Mutations in a minibinder against YjhB

The binder covers a patch of strands, loops and a little helix on YjhB, a NUDIX-family ADP-ribose pyrophosphatase from Actinomycetes, where charged side chains mix with small polar and nonpolar ones. The structures are models, so every effect on binding is a prediction, not a measurement.

Target sequence: MTRPRIRVAAYVIRHRAAPELLVFDHVGAPQAGTQVPAGGVQPGEDLEQAVLREVFEETGLRTVSVVEQIAAENKPHPDTRQPRRTTYFHLQAPATTADTWNHTVCGNGDDADLTFACHFQPLPLKQPLADDQDAWLGHIDSRWATTTDKRQQTAVPSDQEQKII

Starting minibinder, 83 residues: SRLRPRTEEEKRKRREIIEEAKRGGMDPLEARFIADLEIDDDEARIEIAEDILDSPTLRALLSKEFLDLVRRILALLLERRAQ

Folding the sequences together gives this model.
Amino acid sequence: MTRPRIRVAAYVIRHRAAPELLVFDHVGAPQAGTQVPAGGVQPGEDLEQAVLREVFEETGLRTVSVVEQIAAENKPHPDTRQPRRTTYFHLQAPATTADTWNHTVCGNGDDADLTFACHFQPLPLKQPLADDQDAWLGHIDSRWATTTDKRQQTAVPSDQEQKII
Amino acid sequence: SRLRPRTEEEKRKRREIIEEAKRGGMDPLEARFIADLEIDDDEARIEIAEDILDSPTLRALLSKEFLDLVRRILALLLERRAQ
């Protein structure tokens, strides 16, 4: 039983005067930290279907489009050692998307019925996200890399080993 | 997020477990997770427990006592799977 649990995460970006990242906090529990939409892939979904569904369920946005898959991270569950693979996507939101809103999570996931305070933060971020969720922003644009950046720590380090300098 | 469609009977039983737990004084969010951990098959229950323990939001919202219960349930489920 070594098949990884398959997950997705979304970098939803809008462009106004500066590029901005869609994030959320839990209303009433700021100590949980700031997060991006993420969750498990359901049976019968491909990865793009899953990431769009998670964005809708957790933020209510339907007007986003997938730009590209940017990274995949293999990170075993700390308690069970269950293999998990999370694929990060770059998505685009219209510049006209609201600046802030509260959304009650829908669907049947573990976070259903929680209320998220959704908003956009300018890139590069001024503070890290929960659980190193900002680690792959530098794959979209190197200027957006944070102190958590994992581009140099990817599971496929071939570029650094094959073509250094 | 996990997704296996529940039957109408499972949905009804889930609702009954949630309401009974809440009547007993359990926090509504914790009551929902107890029902999820009782209704689903063992592989889904393991996934739910793992997601609870790995979520910064849920760790912040759930009591230490409930998180410890989830850890104990997870340990029992993993032991059963190994058999």
């Amino acid at each position: 039983m070594t098949r990884p649990r398959i997950r997705v995460a979304a970098y939803v970006i809008r462009h106004r005067a500066a590029p901005e990242l869609l994030v959320f906090d839990h209303v009433g529990a700021p100590q949980a930290g700031t997060q991006v939409p993420a969750g498990g892939v359901q049976p019968g979904e491909d990865l793009e279907q899953a990431v769009l569904r998670e964005v809708f369920e957790e933020t209510g946005l339907r007007t986003v489009s997938v730009v590209e898959q940017i990274a995949a991270e293999n990170k075993p569950h700390p308690d069970t050692r269950q293999p998990r693979r999370t694929t990060y996507f770059h998505l685009q939101a219209p510049a006209t998307t609201a600046d802030t809103w509260n959304h009650t999570v829908c669907g049947n996931g573990d976070d259903a019925d929680l209320t998220f305070a959704c908003h956009f933060q300018p890139l590069p971020l001024k503070q890290p996200l929960a659980d190193d969720q900002d680690a792959w922003l530098g794959h979209i644009d190197s200027r957006w890399a944070t102190t958590t950046d994992k581009r140099q720590q990817t599971a496929v380090p071939s570029d650094q080993e094959q073509k250094i300098i | 997020s996990r997704l296996r469609p529940r039957t109408e009977e499972e949905k009804r039983k889930r609702r009954e477990i949630i309401e009974e737990a809440k009547r007993g004084g359990m926090d509504p969010l914790e009551a929902r997770f107890i029902a999820d951990l009782e209704i689903d098959d063992d592989e889904a229950r393991i996934e739910i427990a793992e997601d609870i323990l790995d979520s910064p939001t849920l760790r912040a919202l759930l009591s230490k006592e409930f998180l410890d219960l989830v850890r104990r349930i997870l340990a029992l489920l993993l032991e059963r799977r190994a058999q």

At the start, binder helix 2 meets the target loop around Asp110, helix 3 faces target Arg5, His77 and Arg84, and helix 4 lies against target His26, Gln35 and Leu114. Each mutant is built on, and compared with, the best design so far, called the template. Mutations always refer to the binder.

Q: What does F33Y+R59F do?

A: It is predicted to bind far worse, with no reliable placement on the target. In the template, Phe33 of helix 2 rests on target Asp110 and Arg59 of helix 4 grazes target Asp131. The added hydroxyl or the lost positive charge could be responsible.

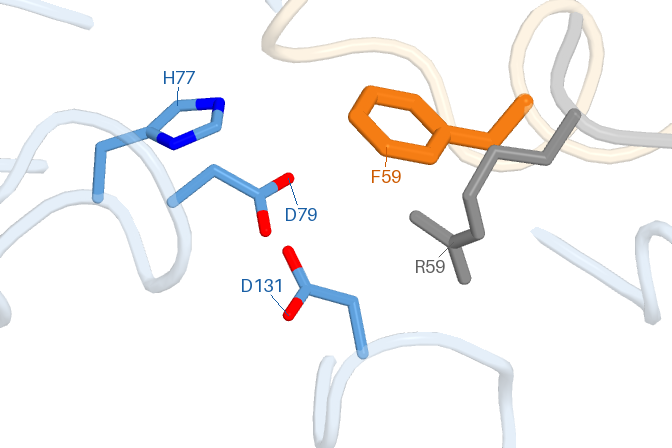
R59F near target His77, Asp79 and Asp131, with the old side chain gray, the new one orange and target residues blue. Dashes in these pictures mark polar contacts in a single prediction; some don't hold up in repeat predictions, and the text doesn't count them.

Q: How does R2M+F33N fare?

A: It comes out far behind in the prediction, and its position is uncertain. Arg2, in the opening loop, only brushes target Asn108 in the template. Removing the Phe33 ring from target Asp110 may cost more, though neither mutation is tested alone.

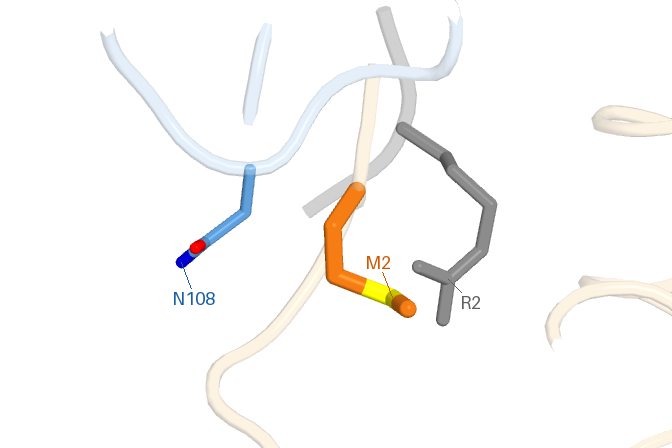
R2M beside target Asn108.

Q: What follows from R32K+I73K?

A: The pair is predicted to bind far better and becomes the template. In helix 2, Arg32 hydrogen-bonds to the backbone of target Asp110 and Ala112, whereas Lys32 leans on Ala112. Position 73, in helix 5, makes no lasting contact either way. Binder Glu50 leaves target His77 and Thr80 to form a salt bridge with Arg5, and the backbone of binder Leu53 takes over the hydrogen bond to His77. This rearrangement may explain the gain, but neither mutation can be credited alone.

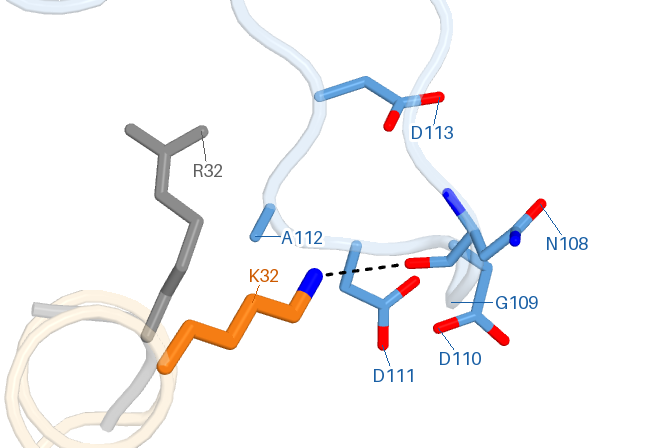
R32K beside the target loop from Asn108 to Asp113.

Q: What about E43A+R71L?

A: This mutant is predicted to bind worse. Glu43 of helix 3 gives up only a faint contact with target Arg3, but leucine cannot replace the salt bridge from helix 5's Arg71 to target Asp79. Binder Arg59 also loses its bridge to target Asp131, and Leu53 its packing on target His77. A new bridge from binder Arg14 to target Asp111 apparently does not compensate.

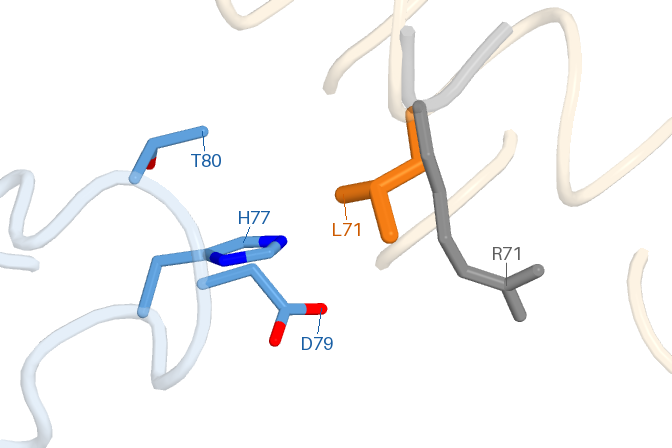
R71L near target His77, Asp79 and Thr80.

Q: Where does L3I+R81K land?

A: Far behind in the prediction. Ile3 keeps the opening loop's contact with target Pro43 and adds Gln42, while Lys81 in helix 5 no longer sits near the like-charged target Arg3. Both look harmless locally, but binder Glu50 loses its packing on target Arg5, Asp54 its salt bridge to that arginine, and Leu53 its hydrogen bond to target His77. These helix 3 losses probably outweigh the loop's new contacts.

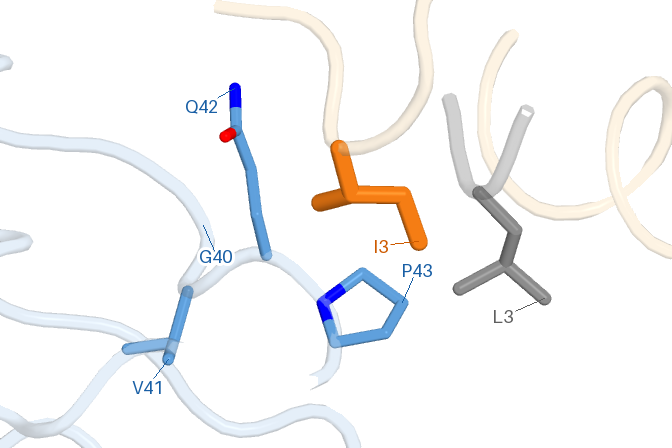
L3I near target Gln42 and Pro43, with the old binder laid onto the new pose.

Q: What is the effect of E50Q?

A: It comes out ahead in the prediction and is carried forward. This helix 3 residue still lies against target Arg5, but a hydrogen bond replaces the salt bridge. With binder Glu47, Asp51 and Asp54 close by, a neutral amide may ease the crowding of negative charge while still engaging the arginine.

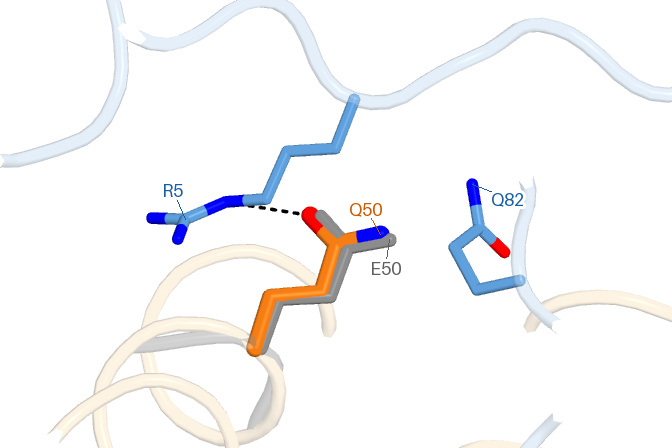
E50Q near target Arg5 and Gln82.

Q: How does L53I+L74V compare?

A: The mutant is predicted to bind worse. Ile53 keeps both the backbone hydrogen bond and the packing that Leu53 makes with target His77, and Val74 in helix 5 loses just a light touch on target Thr80. The contacts explain little. Both new side chains branch near the backbone, which may suit these helices less well than leucine.

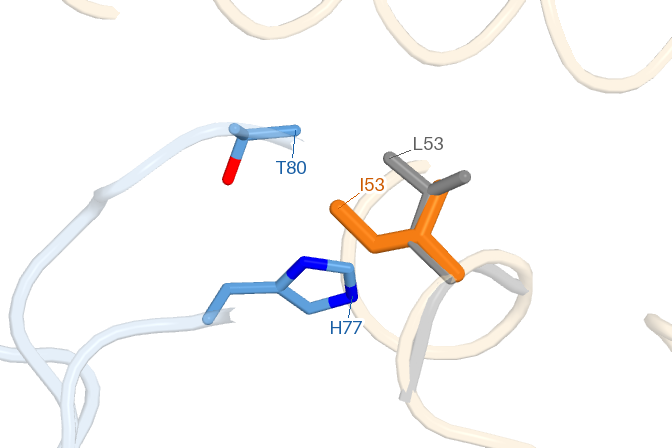
L53I beside target His77 and Thr80.

Q: What happens with K32P+Q50E?

A: It falls far behind in the prediction and cannot be placed with confidence. Template Lys32 only skims target Asp110, Asp111 and Ala112, while Gln50 hydrogen-bonds to target Arg5. An earlier template tolerates Glu50, so the likelier cause is proline disrupting helix 2.

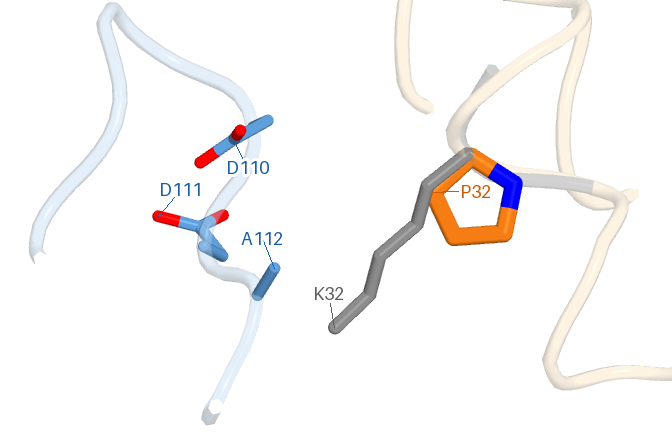
K32P near target Asp110, Asp111 and Ala112, with the mutant laid onto the template's pose.

Q: What does L74W do?

A: It is predicted to bind worse. Where leucine hardly reaches target Thr80, tryptophan presses against both Thr80 and Gln82. However, binder Gln50 loses its hydrogen bond to target Arg5, and binder Arg81 its packing on target Arg3. The bulky ring may gain local contact by displacing more useful ones.

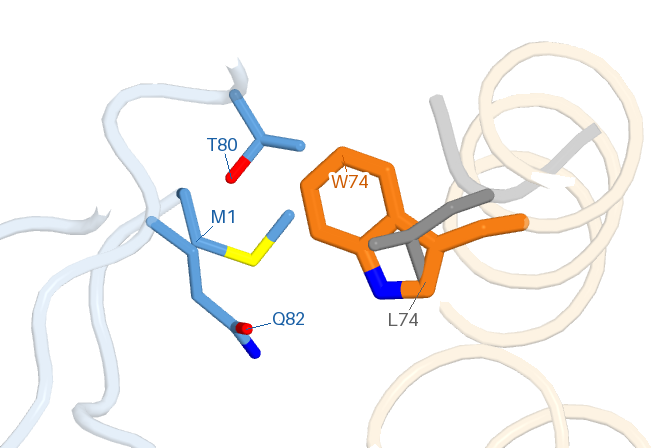
L74W near target Met1, Thr80 and Gln82.

Q: How does K32R+E38Q fare?

A: The prediction is about level, and the template stays. Arg32 reaches further than lysine, hydrogen-bonding to the backbone of target Asp111 and resting on Asp111 and Ala112. Position 38, also in helix 2, has no persistent contact before or after. Either basic residue seems acceptable at 32 in this setting.

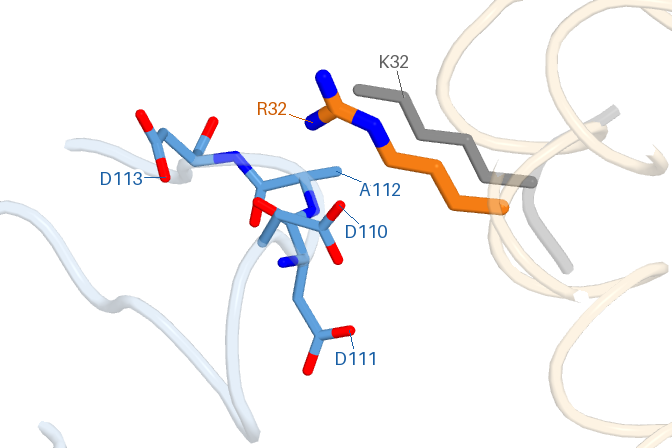
K32R beside the target loop from Asp110 to Asp113.

Q: What comes of S1L+R6Y?

A: Predicted binding hardly changes, so neither mutation is kept. Leu1 drops serine's slight contact with target Gln42. Tyr6 settles on target Asn108 and Gly109, where arginine only grazes Asn108 and Asp110. Extra packing from the opening loop seems to add little.

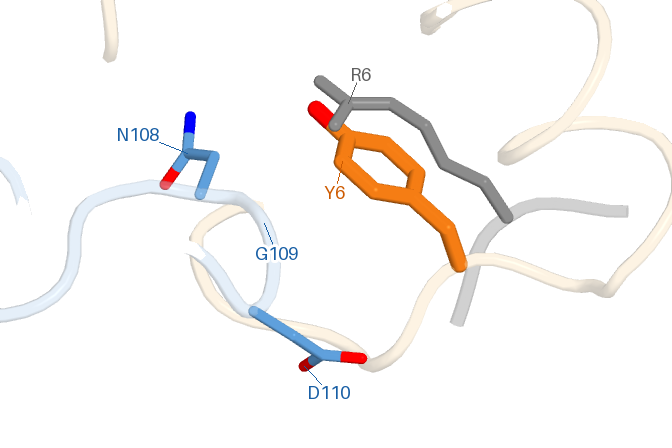
R6Y near target Asn108, Gly109 and Asp110.

Q: And S1V+R59K?

A: This pair is predicted to bind far worse. Val1 sits more firmly than serine on target Gln42. Lys59 keeps the positive charge, but pairs with target Asp79 instead of Asp131. Since position 1 appears to tolerate leucine, the switch of partner is the stronger suspect, suggesting that arginine's reach and shape matter as well as its charge.

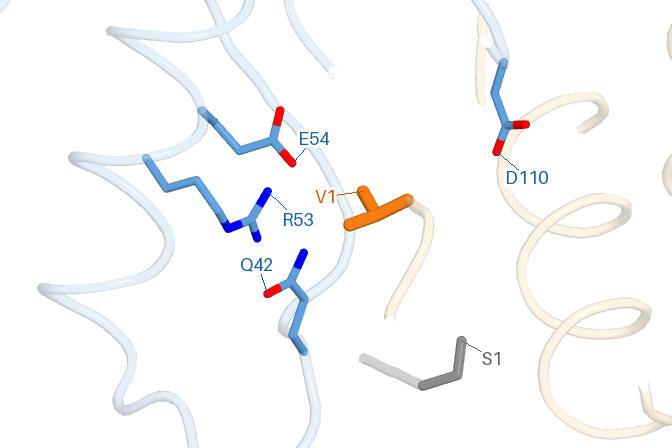
S1V near target Gln42, Arg53 and Glu54, with the old binder laid onto the new pose.

Q: What is the result of K32R+D54N?

A: It comes out far behind in the prediction, with no dependable binding position. Template Lys32 makes only light contact, but Asp54 of helix 3 forms salt bridges with target Arg5, Arg7 and Arg84. Arg32 is tolerated alongside E38Q, which points to D54N: asparagine has a similar shape but lacks the charge to balance that arginine cluster.

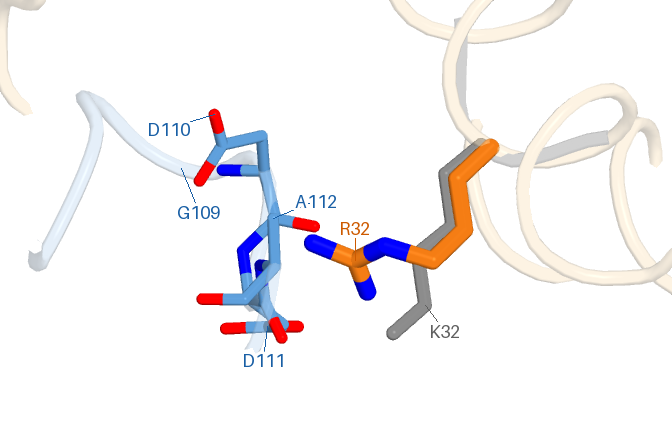
K32R near target Gly109 to Ala112, with the mutant laid onto the template's pose.

Q: How does L58T+L61Q compare?

A: It is predicted to bind far worse, and no convincing complex emerges. In helix 4 of the template, Leu58 lies on target Leu114, and Leu61 on target His26 and Ala29. Polar replacements probably spoil this nonpolar packing, although their separate effects are unknown.

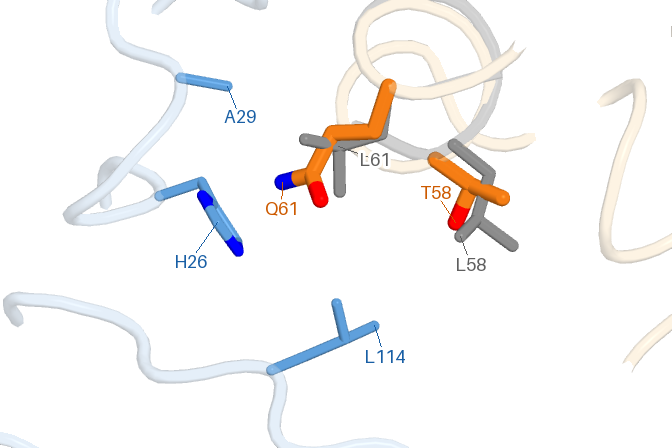
L58T+L61Q near target His26, Ala29 and Leu114, with the mutant laid onto the template's pose.

Q: What does D41T do?

A: It roughly ties with the template in the prediction and is not adopted. Position 41 sits in the loop between helices 2 and 3, and neither residue keeps any contact with the target, which fits the lack of effect.

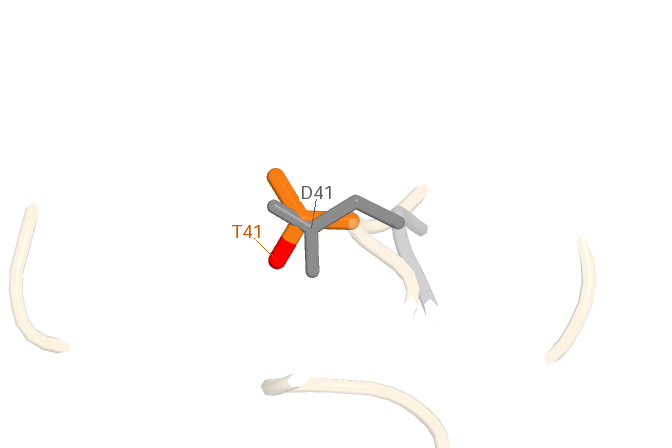
D41T, with no target residue close enough to draw.

Q: Where does S1M+R59F land?

A: It finishes far behind in the prediction. Serine brushes target Gln42, and methionine adds only glancing contacts with target Arg53, Glu57 and Asn108. Phe59 cannot keep the salt bridge to target Asp131, and binder Arg81 moves off target Arg3. Every mutant that replaces Arg59 fares badly, which implicates this position, though each carries another mutation too.

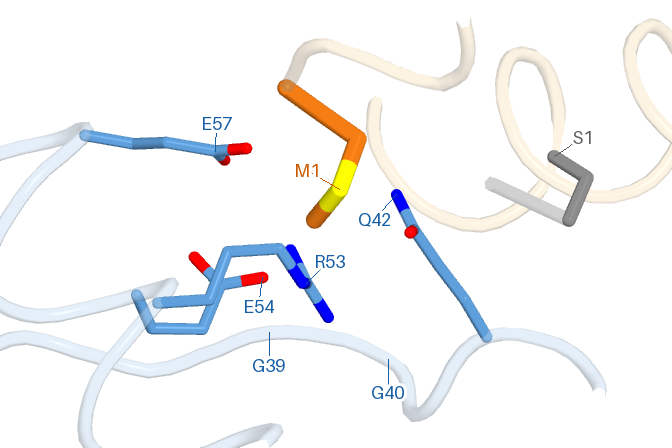
S1M near target Gln42, Arg53 and Glu57, with the old binder laid onto the new pose.

The best design carries R32K+I73K+E50Q. It is predicted to bind far better than the starting design, with a confidently modeled interface.

Final sequence: SRLRPRTEEEKRKRREIIEEAKRGGMDPLEAKFIADLEIDDDEARIEIAQDILDSPTLRALLSKEFLDLVRRKLALLLERRAQ

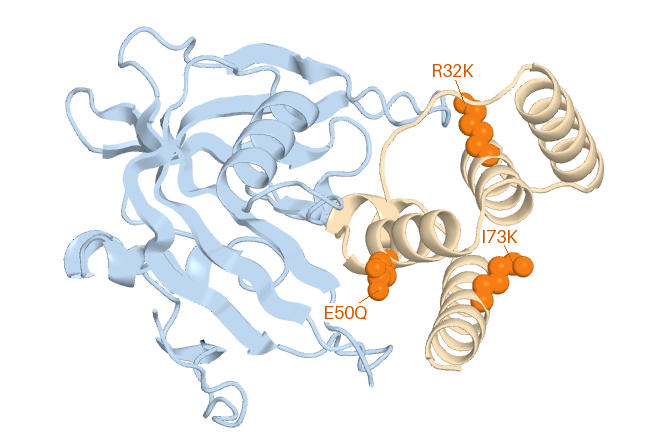
The final complex, with the target pale blue, the binder pale orange and the side chains that differ from the start as orange spheres.

On this target, the predictions favor an acidic helix 3 facing the arginine cluster. Binder Asp54 bridges target Arg5, Arg7 and Arg84, while Glu47 and Asp51 also pair with Arg5. Position 50 does better as a neutral glutamine, and Leu53 holds target His77 through both packing and its backbone.

On helix 4, they favor nonpolar Leu58 and Leu61 against target Leu114, His26 and Ala29. Binder Pro56 and Ala60 add close packing, and Thr57 hydrogen-bonds to target Gln35. Around this core, binder arginines suit the target's aspartates: Arg14 with Asp111, Arg59 with Asp131 and Arg71 with Asp79.

The models argue against neutralizing Asp54, replacing Arg59 or Arg71, making the helix 4 leucines polar, and putting proline at 32 or tryptophan at 74. Phe33, Leu53 and the Leu3 and Arg81 pair also seem best left alone. Most of these warnings rest on paired mutations, so the blame on any one residue remains an inference.